Small alanine side chains offer a binder little to grip, and acidic side chains are costly to bury without a polar partner. This mostly helical site on a stress-response A/B barrel domain-containing protein from Aeromicrobium presents both side by side.

The target sequence is MTQVVHTVLFELDPEQPDAVDAAVDALRALRSLPGVISMTVGPNVSPEGLAQGYTHALVAVFGSAADRDHYLTAPEHVAAVELLQPCLRHVAVVDVDVDVDVEA

The starting design, a 78-residue minibinder, is SPVATLKGLLRLFASAAERAEDEEEVAFFEGMGRKAYKRAKRKAKEAGDEEAVRQIEALYEGFLKKVRKARERVRAAQ

In silico complex, binder last:
Amino acid sequence: MTQVVHTVLFELDPEQPDAVDAAVDALRALRSLPGVISMTVGPNVSPEGLAQGYTHALVAVFGSAADRDHYLTAPEHVAAVELLQPCLRHVAVVDVDVDVDVEA
Amino acid sequence: SPVATLKGLLRLFASAAERAEDEEEVAFFEGMGRKAYKRAKRKAKEAGDEEAVRQIEALYEGFLKKVRKARERVRAAQ
Repeated sequence: MTQVVHTVLFELDPEQPDAVDAAVDALRALRSLPGVISMTVGPNVSPEGLAQGYTHALVAVFGSAADRDHYLTAPEHVAAVELLQPCLRHVAVVDVDVDVDVEA
Repeated sequence: SPVATLKGLLRLFASAAERAEDEEEVAFFEGMGRKAYKRAKRKAKEAGDEEAVRQIEALYEGFLKKVRKARERVRAAQ
């Protein structure tokens, strides 16, 4: 069975701290959507100097690609994206397939 | 605006509480809603916007009603 690890990097505008807080809170609510096995949202705390301007990340694990696809079209996801727009400067997305053992 | 932002956040948190499978998860989203409410009310008061304060109070009352319903549902299922 193949899970999907969905990684999103955000550059959120630090000059809009209230909008950033609202966006992060909105993204965290998405953990309740069907098919989300786990979700982490938080500030970029990497010390390496390789952040490339990205200030925050969301990492979600889905039970399947179908679950990820349903999540992306969910009304709650659309609403969270709308709350993100005022402070979103840049975004990058990488999805990775992960094969996991299925025990009978 | 603080009213519009709160409205969007509370709708998301209420929806999440509605999907919650236990009381701990309901309480988590209730706490997020309370944080958003306090922030919005503080900003409206700082701006002297009495109408926004009234709207914020009404939004929060509606949110708490939905949370109470969600809590009753998970307690009945346990």

All structures and binding effects described here are computed, not measured. Each step mutates the running best, which at first is the starting design. Residues belong to the binder unless identified as the target's.

## Step 1: Positions 12, 16 and 19

Does predicted binding go up, go down or stay flat with Leu12Ala, Ala16Gly and Arg19Lys?

Down, sharply. In the starting design, Leu12 rests against target Ala26, Glu76 and Ala80, while Arg19 forms a salt bridge with that glutamate. The variant cannot be placed reliably. Lost packing and a first helix loosened by glycine are plausible causes, but the three effects cannot be separated.

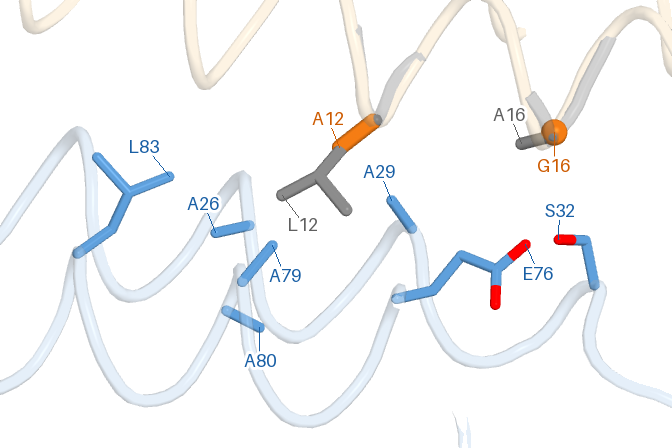
Leu12Ala and Ala16Gly overlaid on the earlier pose, with old side chains gray, new ones orange and target residues, including Ala26, Ala29 and Ala80, blue. Dashes in these pictures mark polar contacts in a single prediction; some don't hold up in repeat predictions, and the text doesn't count them.

## Step 2: Position 29

Does Phe29Tyr strengthen predicted binding?

No, it becomes much weaker. Phe29, on the second helix, lies against target Ala29, Arg31 and Ser32. The added hydroxyl may be hard to accommodate in this design, though there is no dependable model of the variant complex to confirm that.

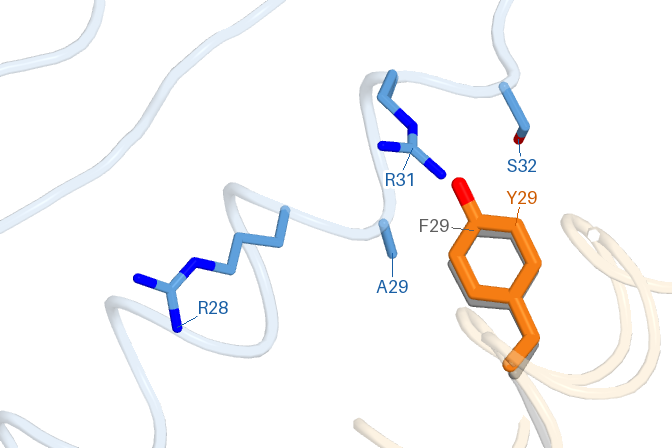
Phe29Tyr beside target Ala29, Arg31 and Ser32.

## Step 3: Positions 28 and 29

If we introduce Phe28Ile and Phe29Asn, does predicted binding drop?

Yes, steeply. Both original rings touch target Arg31, and the variant has no convincing bound position. Removing both probably costs packing at this end of the site, although their shares are unknown.

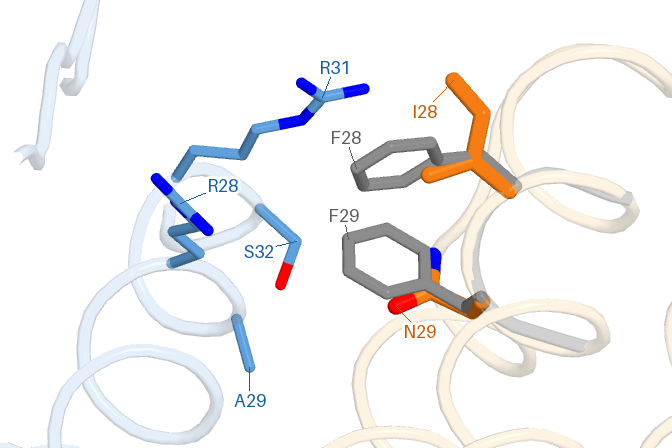
Phe28Ile and Phe29Asn overlaid on the earlier pose, near target Arg31 and Ser32.

## Step 4: Position 9

Up, down or flat: where does Leu9Tyr take modelled binding?

Far down. Leu9 sits among target Ala22, Asp25, Ala26 and Leu83. How the variant would dock is uncertain, but a long, rigid ring is likely too bulky for this space.

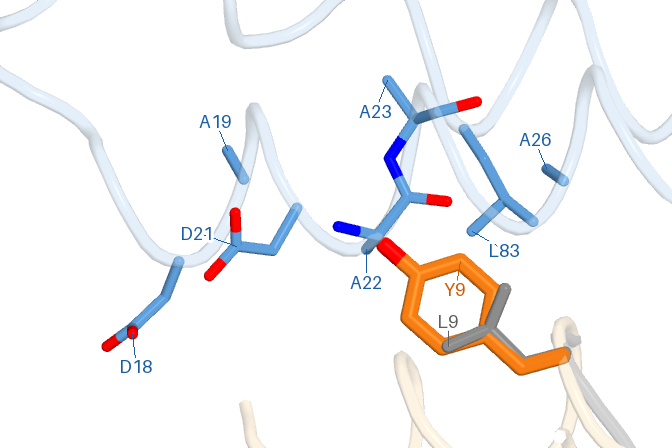
Leu9Tyr overlaid on the earlier pose, among target Ala22, Ala26 and Leu83.

## Step 5: Positions 8, 12 and 34

Do Gly8Ala, Leu12Ala and Arg34Glu strengthen computed binding?

No, it weakens greatly, and no reliable complex emerges. Beforehand, Gly8 only grazes target Leu83, and Arg34 has no lasting target partner. Leu12Ala also appears in step 1, which makes its lost packing the natural suspect, but neither step isolates it.

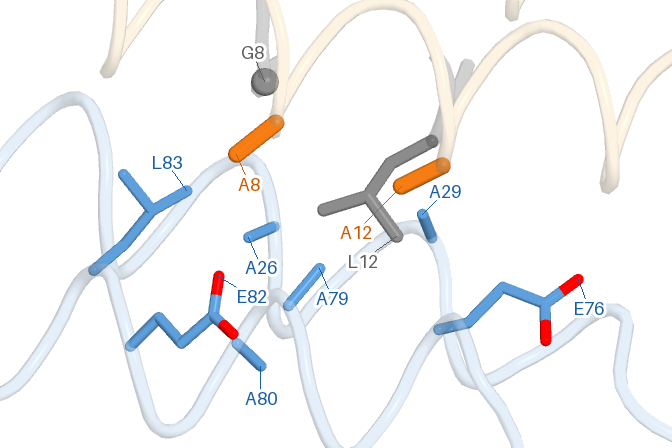
Leu12Ala and Gly8Ala near target Ala26, Ala80 and Leu83.

## Step 6: Positions 12 and 32

If we make Leu12Ile and Met32Leu, does predicted binding go down?

No, it rises greatly, and both mutations enter the running best. Position 12 shifts from target Ala26, Glu76 and Ala80 to target Ala79 and Ala80. Leu32 keeps methionine's contact with target Asp25 but loses target Arg28.

Elsewhere, Lys35 gains a salt bridge to target Asp21, Ser15 and Arg19 settle against target Glu76 and Pro34 respectively, and Leu9 leaves target Ala26. The reshaped hydrophobic side chains may seat the helices better, though neither can take sole credit.

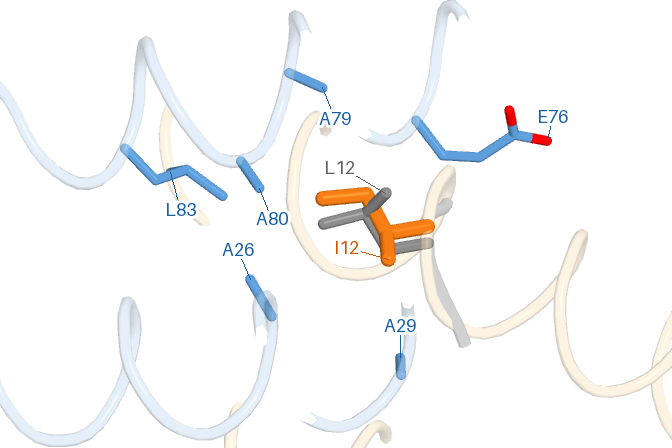
Leu12Ile near target Ala26, Ala79 and Ala80.

## Step 7: Position 15

Is predicted binding up, down or flat after Ser15Asn?

Down. Asparagine keeps serine's hydrogen bond to target Glu76 but loses the close packing against it, and Arg19 loses target Pro34. The longer side chain may hold this part of the helix farther out.

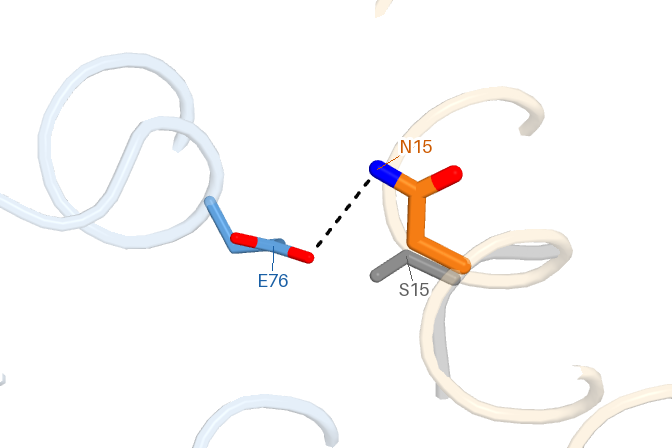
Ser15Asn beside target Glu76.

## Step 8: Position 36

Does Ala36His strengthen modelled binding?

Yes, by a wide margin, and it joins the running best. Ala36 makes no consistent contact, whereas histidine reaches target Asp21 and Ala22 and hydrogen-bonds to target Asp25. The gain belongs to this mutation alone, probably because the ring fills a gap while giving a carboxylate a polar partner.

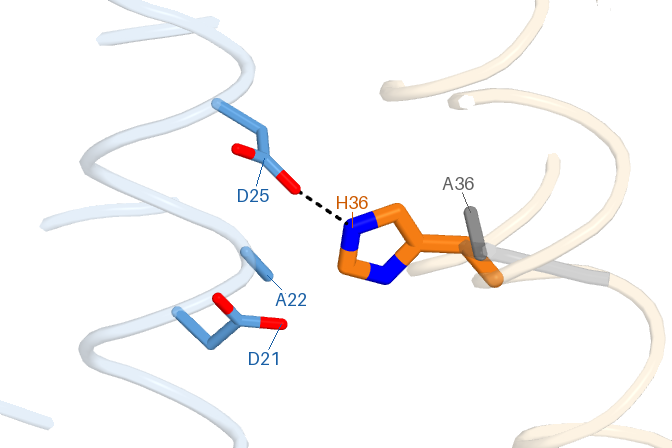
Ala36His with target Asp21, Ala22 and Asp25.

## Step 9: Positions 9, 29 and 43

If we introduce Leu9Val, Phe29Tyr and Lys43Val, does expected binding fall?

No, it goes up, and all three are carried forward. Val9 retains target Ala22 and Leu83, and Tyr29 retains target Ala29. Val43 gives up lysine's salt bridge to target Asp18, and Leu32 draws back from target Asp25, so the contacts do not explain the gain.

Compare step 2, where Phe29Tyr is very costly. By now Phe29 has already ceased to lean on target Arg31 and Ser32, which may leave room for a hydroxyl; the companion mutations may also compensate.

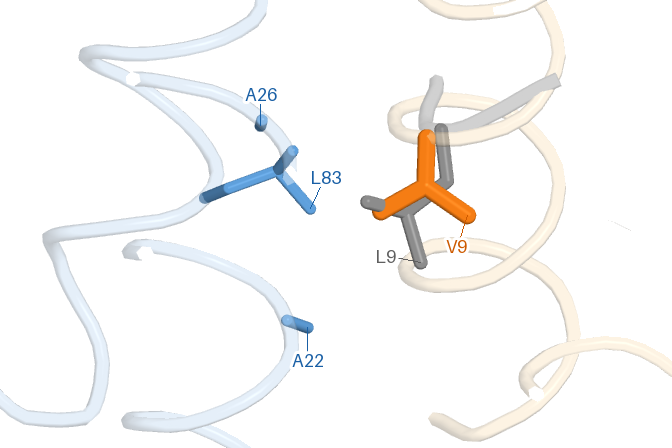
Leu9Val near target Ala22, Ala26 and Leu83.

## Step 10: Positions 12, 15 and 29

Which way does predicted binding move, if at all, with Ile12Arg, Ser15His and Tyr29Leu?

Down, heavily, and the binder docks differently. Ile12 lies against target Ala26, Glu76, Ala79 and Ala80, but Arg12 meets target Ala19 and Ala22 and hydrogen-bonds to target Gln16. His15 loses serine's hold on target Glu76, and position 29 moves from target Ala29 to target Ala79. A long, charged side chain in the alanine patch could drive the shift, though the other mutations may contribute.

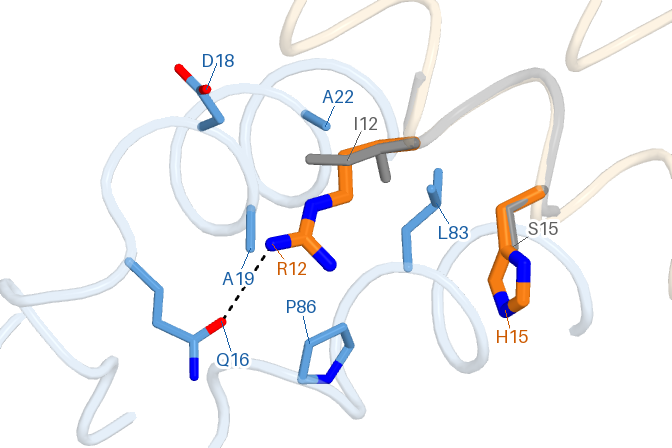
Ile12Arg and Ser15His near target Gln16, Ala19 and Ala22, with the old binder overlaid on the new pose.

## Step 11: Positions 15, 28 and 32

Do Ser15Ala, Phe28Tyr and Leu32Lys strengthen predicted binding?

No, it stays about the same, and the running best is unchanged. Ala15 still touches target Glu76 but cannot hydrogen-bond through its side chain, and Arg19 loses target Pro34. Lys32 forms a salt bridge with target Asp25, which leucine only brushes, while neither ring at 28 engages the target. Gains and losses may cancel.

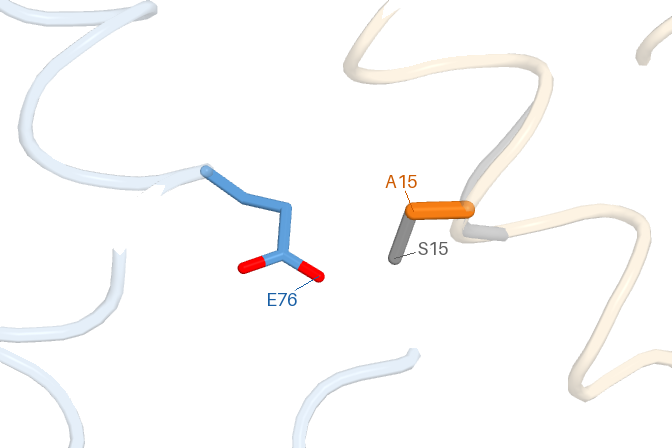
Ser15Ala beside target Glu76.

## Step 12: Positions 19 and 29

With Arg19Ala and Tyr29Asn, does computed binding go down?

Yes, it drops. Ala19 loses the salt bridge to target Glu76 and scarcely reaches target Ser32 and Pro34. Asn29 trades ring contact with target Ala29 for a hydrogen bond to target Ser32. Val9, Ile12 and Arg39 also lose some packing, and the gains, including a salt bridge from Glu25 to target Arg31, apparently fall short.

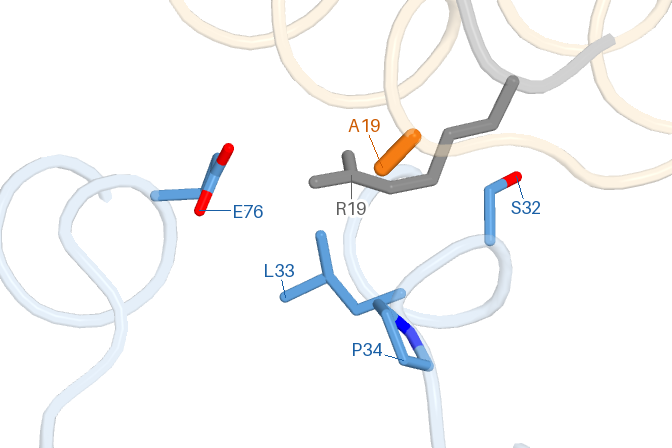
Arg19Ala near target Ser32, Pro34 and Glu76.

## Step 13: Positions 11, 12 and 36

Up, down or flat: what is predicted for Arg11Met, Ile12Leu and His36Leu?

Far down, with no trustworthy bound arrangement. Arg11 merely skims target Pro75, so suspicion falls on the other two mutations. Leu36 cannot supply histidine's hydrogen bond to target Asp25, and Leu12 undoes part of step 6.

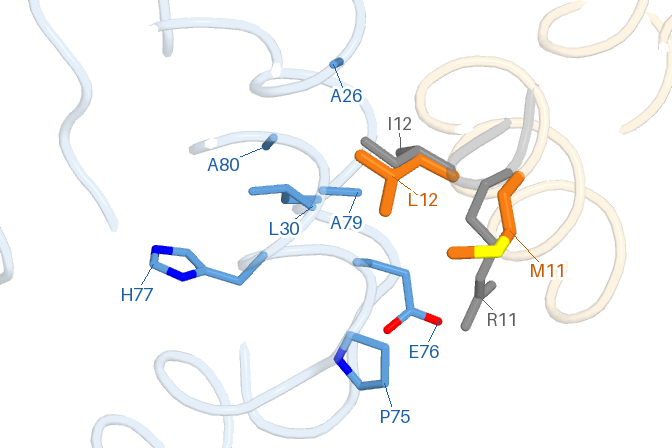
Ile12Leu and Arg11Met overlaid on the earlier pose, near target Pro75, Ala79 and Ala80.

## Step 14: Position 5

Does Thr5Leu strengthen modelled binding?

No, it gets weaker. Thr5 touches target Leu83, whereas Leu5 lies against target Asp18, Ala19 and Ala22. Meanwhile Val9 loses target Leu83 and Ile12 loses target Glu76. The larger side chain seems to win its contacts at its neighbours' expense.

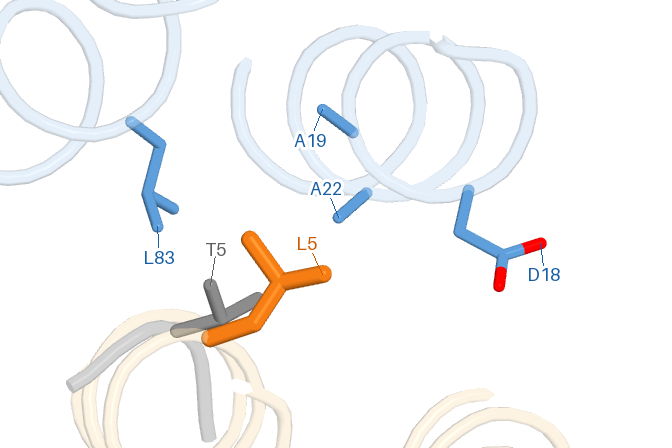
Thr5Leu with target Asp18, Ala19, Ala22 and Leu83.

## Step 15: Positions 11, 28 and 36

If we introduce Arg11Lys, Phe28Tyr and His36Met, does predicted binding drop?

Yes, by a lot. Met36 keeps target Ala22 but loses target Asp21 and the hydrogen bond to target Asp25. Lys11 now touches target Glu76, and Tyr28 remains unengaged. Arg19 exchanges target Pro34 for hydrogen bonding to target Ser32, and Val9 loses target Ala22. Together with step 13, this suggests that hydrophobic bulk cannot replace histidine, although neither step tests that alone.

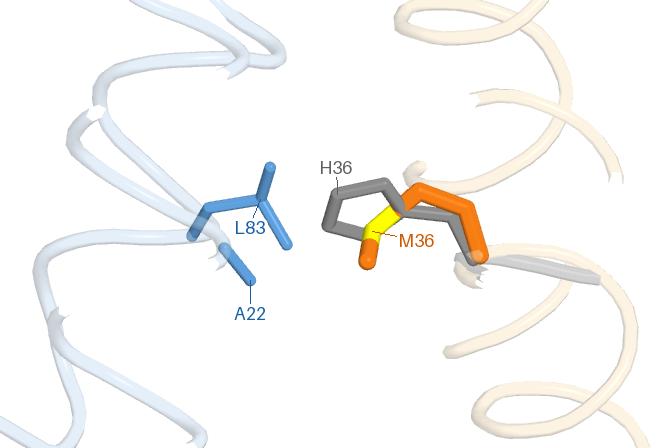
His36Met near target Ala22 and Leu83, with the old binder overlaid on the new pose.

## Step 16: Position 19

Does Arg19Lys send expected binding up or down, or leave it flat?

Flat, so arginine stays. Lysine loses target Pro34 but preserves the contact with target Ser32 and the salt bridge to target Glu76. A positive charge on a long side chain appears sufficient.

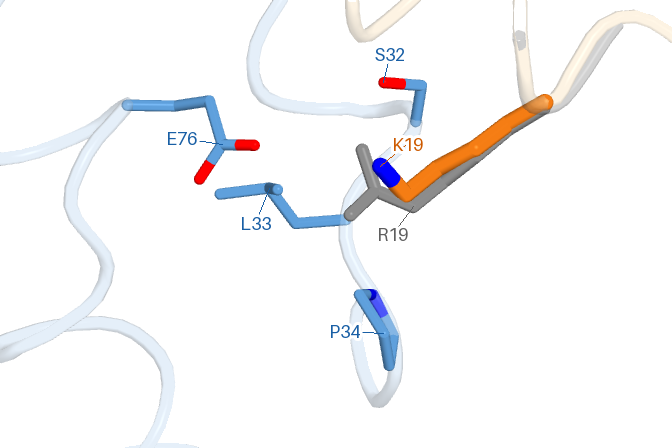
Arg19Lys near target Ser32, Pro34 and Glu76.

## Step 17: Position 12

Does Ile12Val strengthen predicted binding?

No, it holds about steady, and isoleucine is kept. Valine retains target Ala26 and Glu76 and exchanges target Ala79 and Ala80 for target Ala29. Both side chains branch at the beta carbon, a compact shape that may suit this patch.

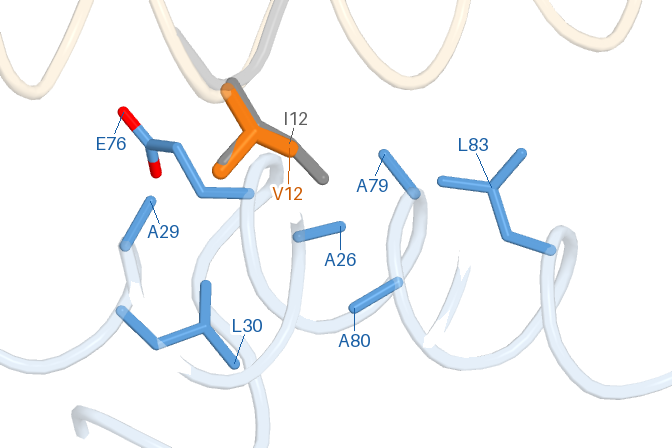
Ile12Val among target Ala26, Ala29, Glu76 and Ala80.

## Step 18: Positions 16 and 39

If we make Ala16Leu and Arg39Ser, does computed binding go down?

Yes, severely, and the variant's placement is uncertain. Arg39 forms salt bridges with target Asp18 and Asp21, which serine cannot replace. Ala16 sits just within reach of target Ala29 and Ser32, where leucine might crowd the interface. Either or both could be responsible.

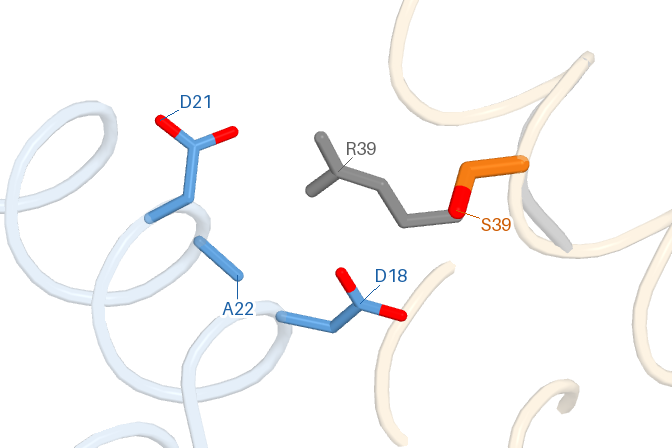
Arg39Ser overlaid on the earlier pose, near target Asp18, Asp21 and Ala22.

## What the predictions favor

The best design overall comes from step 9 and is predicted to bind far better than the start. It carries Leu9Val, Leu12Ile, Phe29Tyr, Met32Leu, Ala36His and Lys43Val.

Its sequence is SPVATLKGVLRIFASAAERAEDEEEVAFYEGLGRKHYKRAKRVAKEAGDEEAVRQIEALYEGFLKKVRKARERVRAAQ

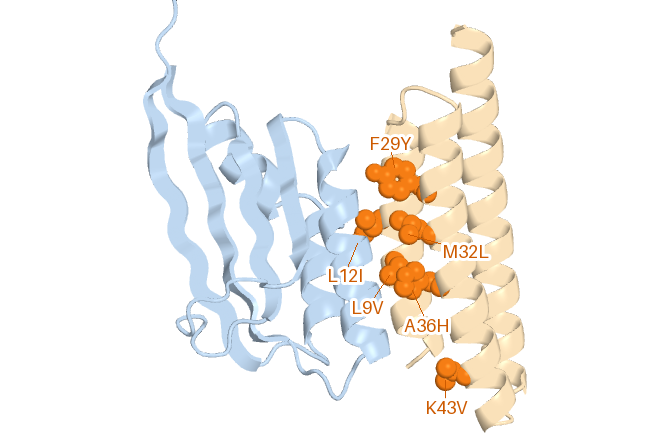
The whole final complex, with the target pale blue, the binder pale orange and side chains that differ from the start as orange spheres.

On the first helix, the predictions favor compact hydrophobic side chains against the target's alanines and Leu83: valine at 9, and isoleucine or valine at 12. Phe13, never varied, covers target Asp25 and Ala29. Target Glu76 is best met by a small residue such as serine at 15 and by arginine or lysine at 19.

On the second helix, they favor polar partners for target Asp18, Asp21 and Asp25. His36 has the clearest support, with Lys35 and Arg39 supplying salt bridges on either side. An aromatic ring suits position 29, although tolerance of tyrosine depends on the surrounding design.

The predictions argue directly against leucine at 5, tyrosine at 9 and asparagine at 15. Less certainly, because the mutations come in groups, they discourage alanine or arginine at 12, a purely hydrophobic residue at 36, replacing Ala16, and removing the positive charge at 19 or 39.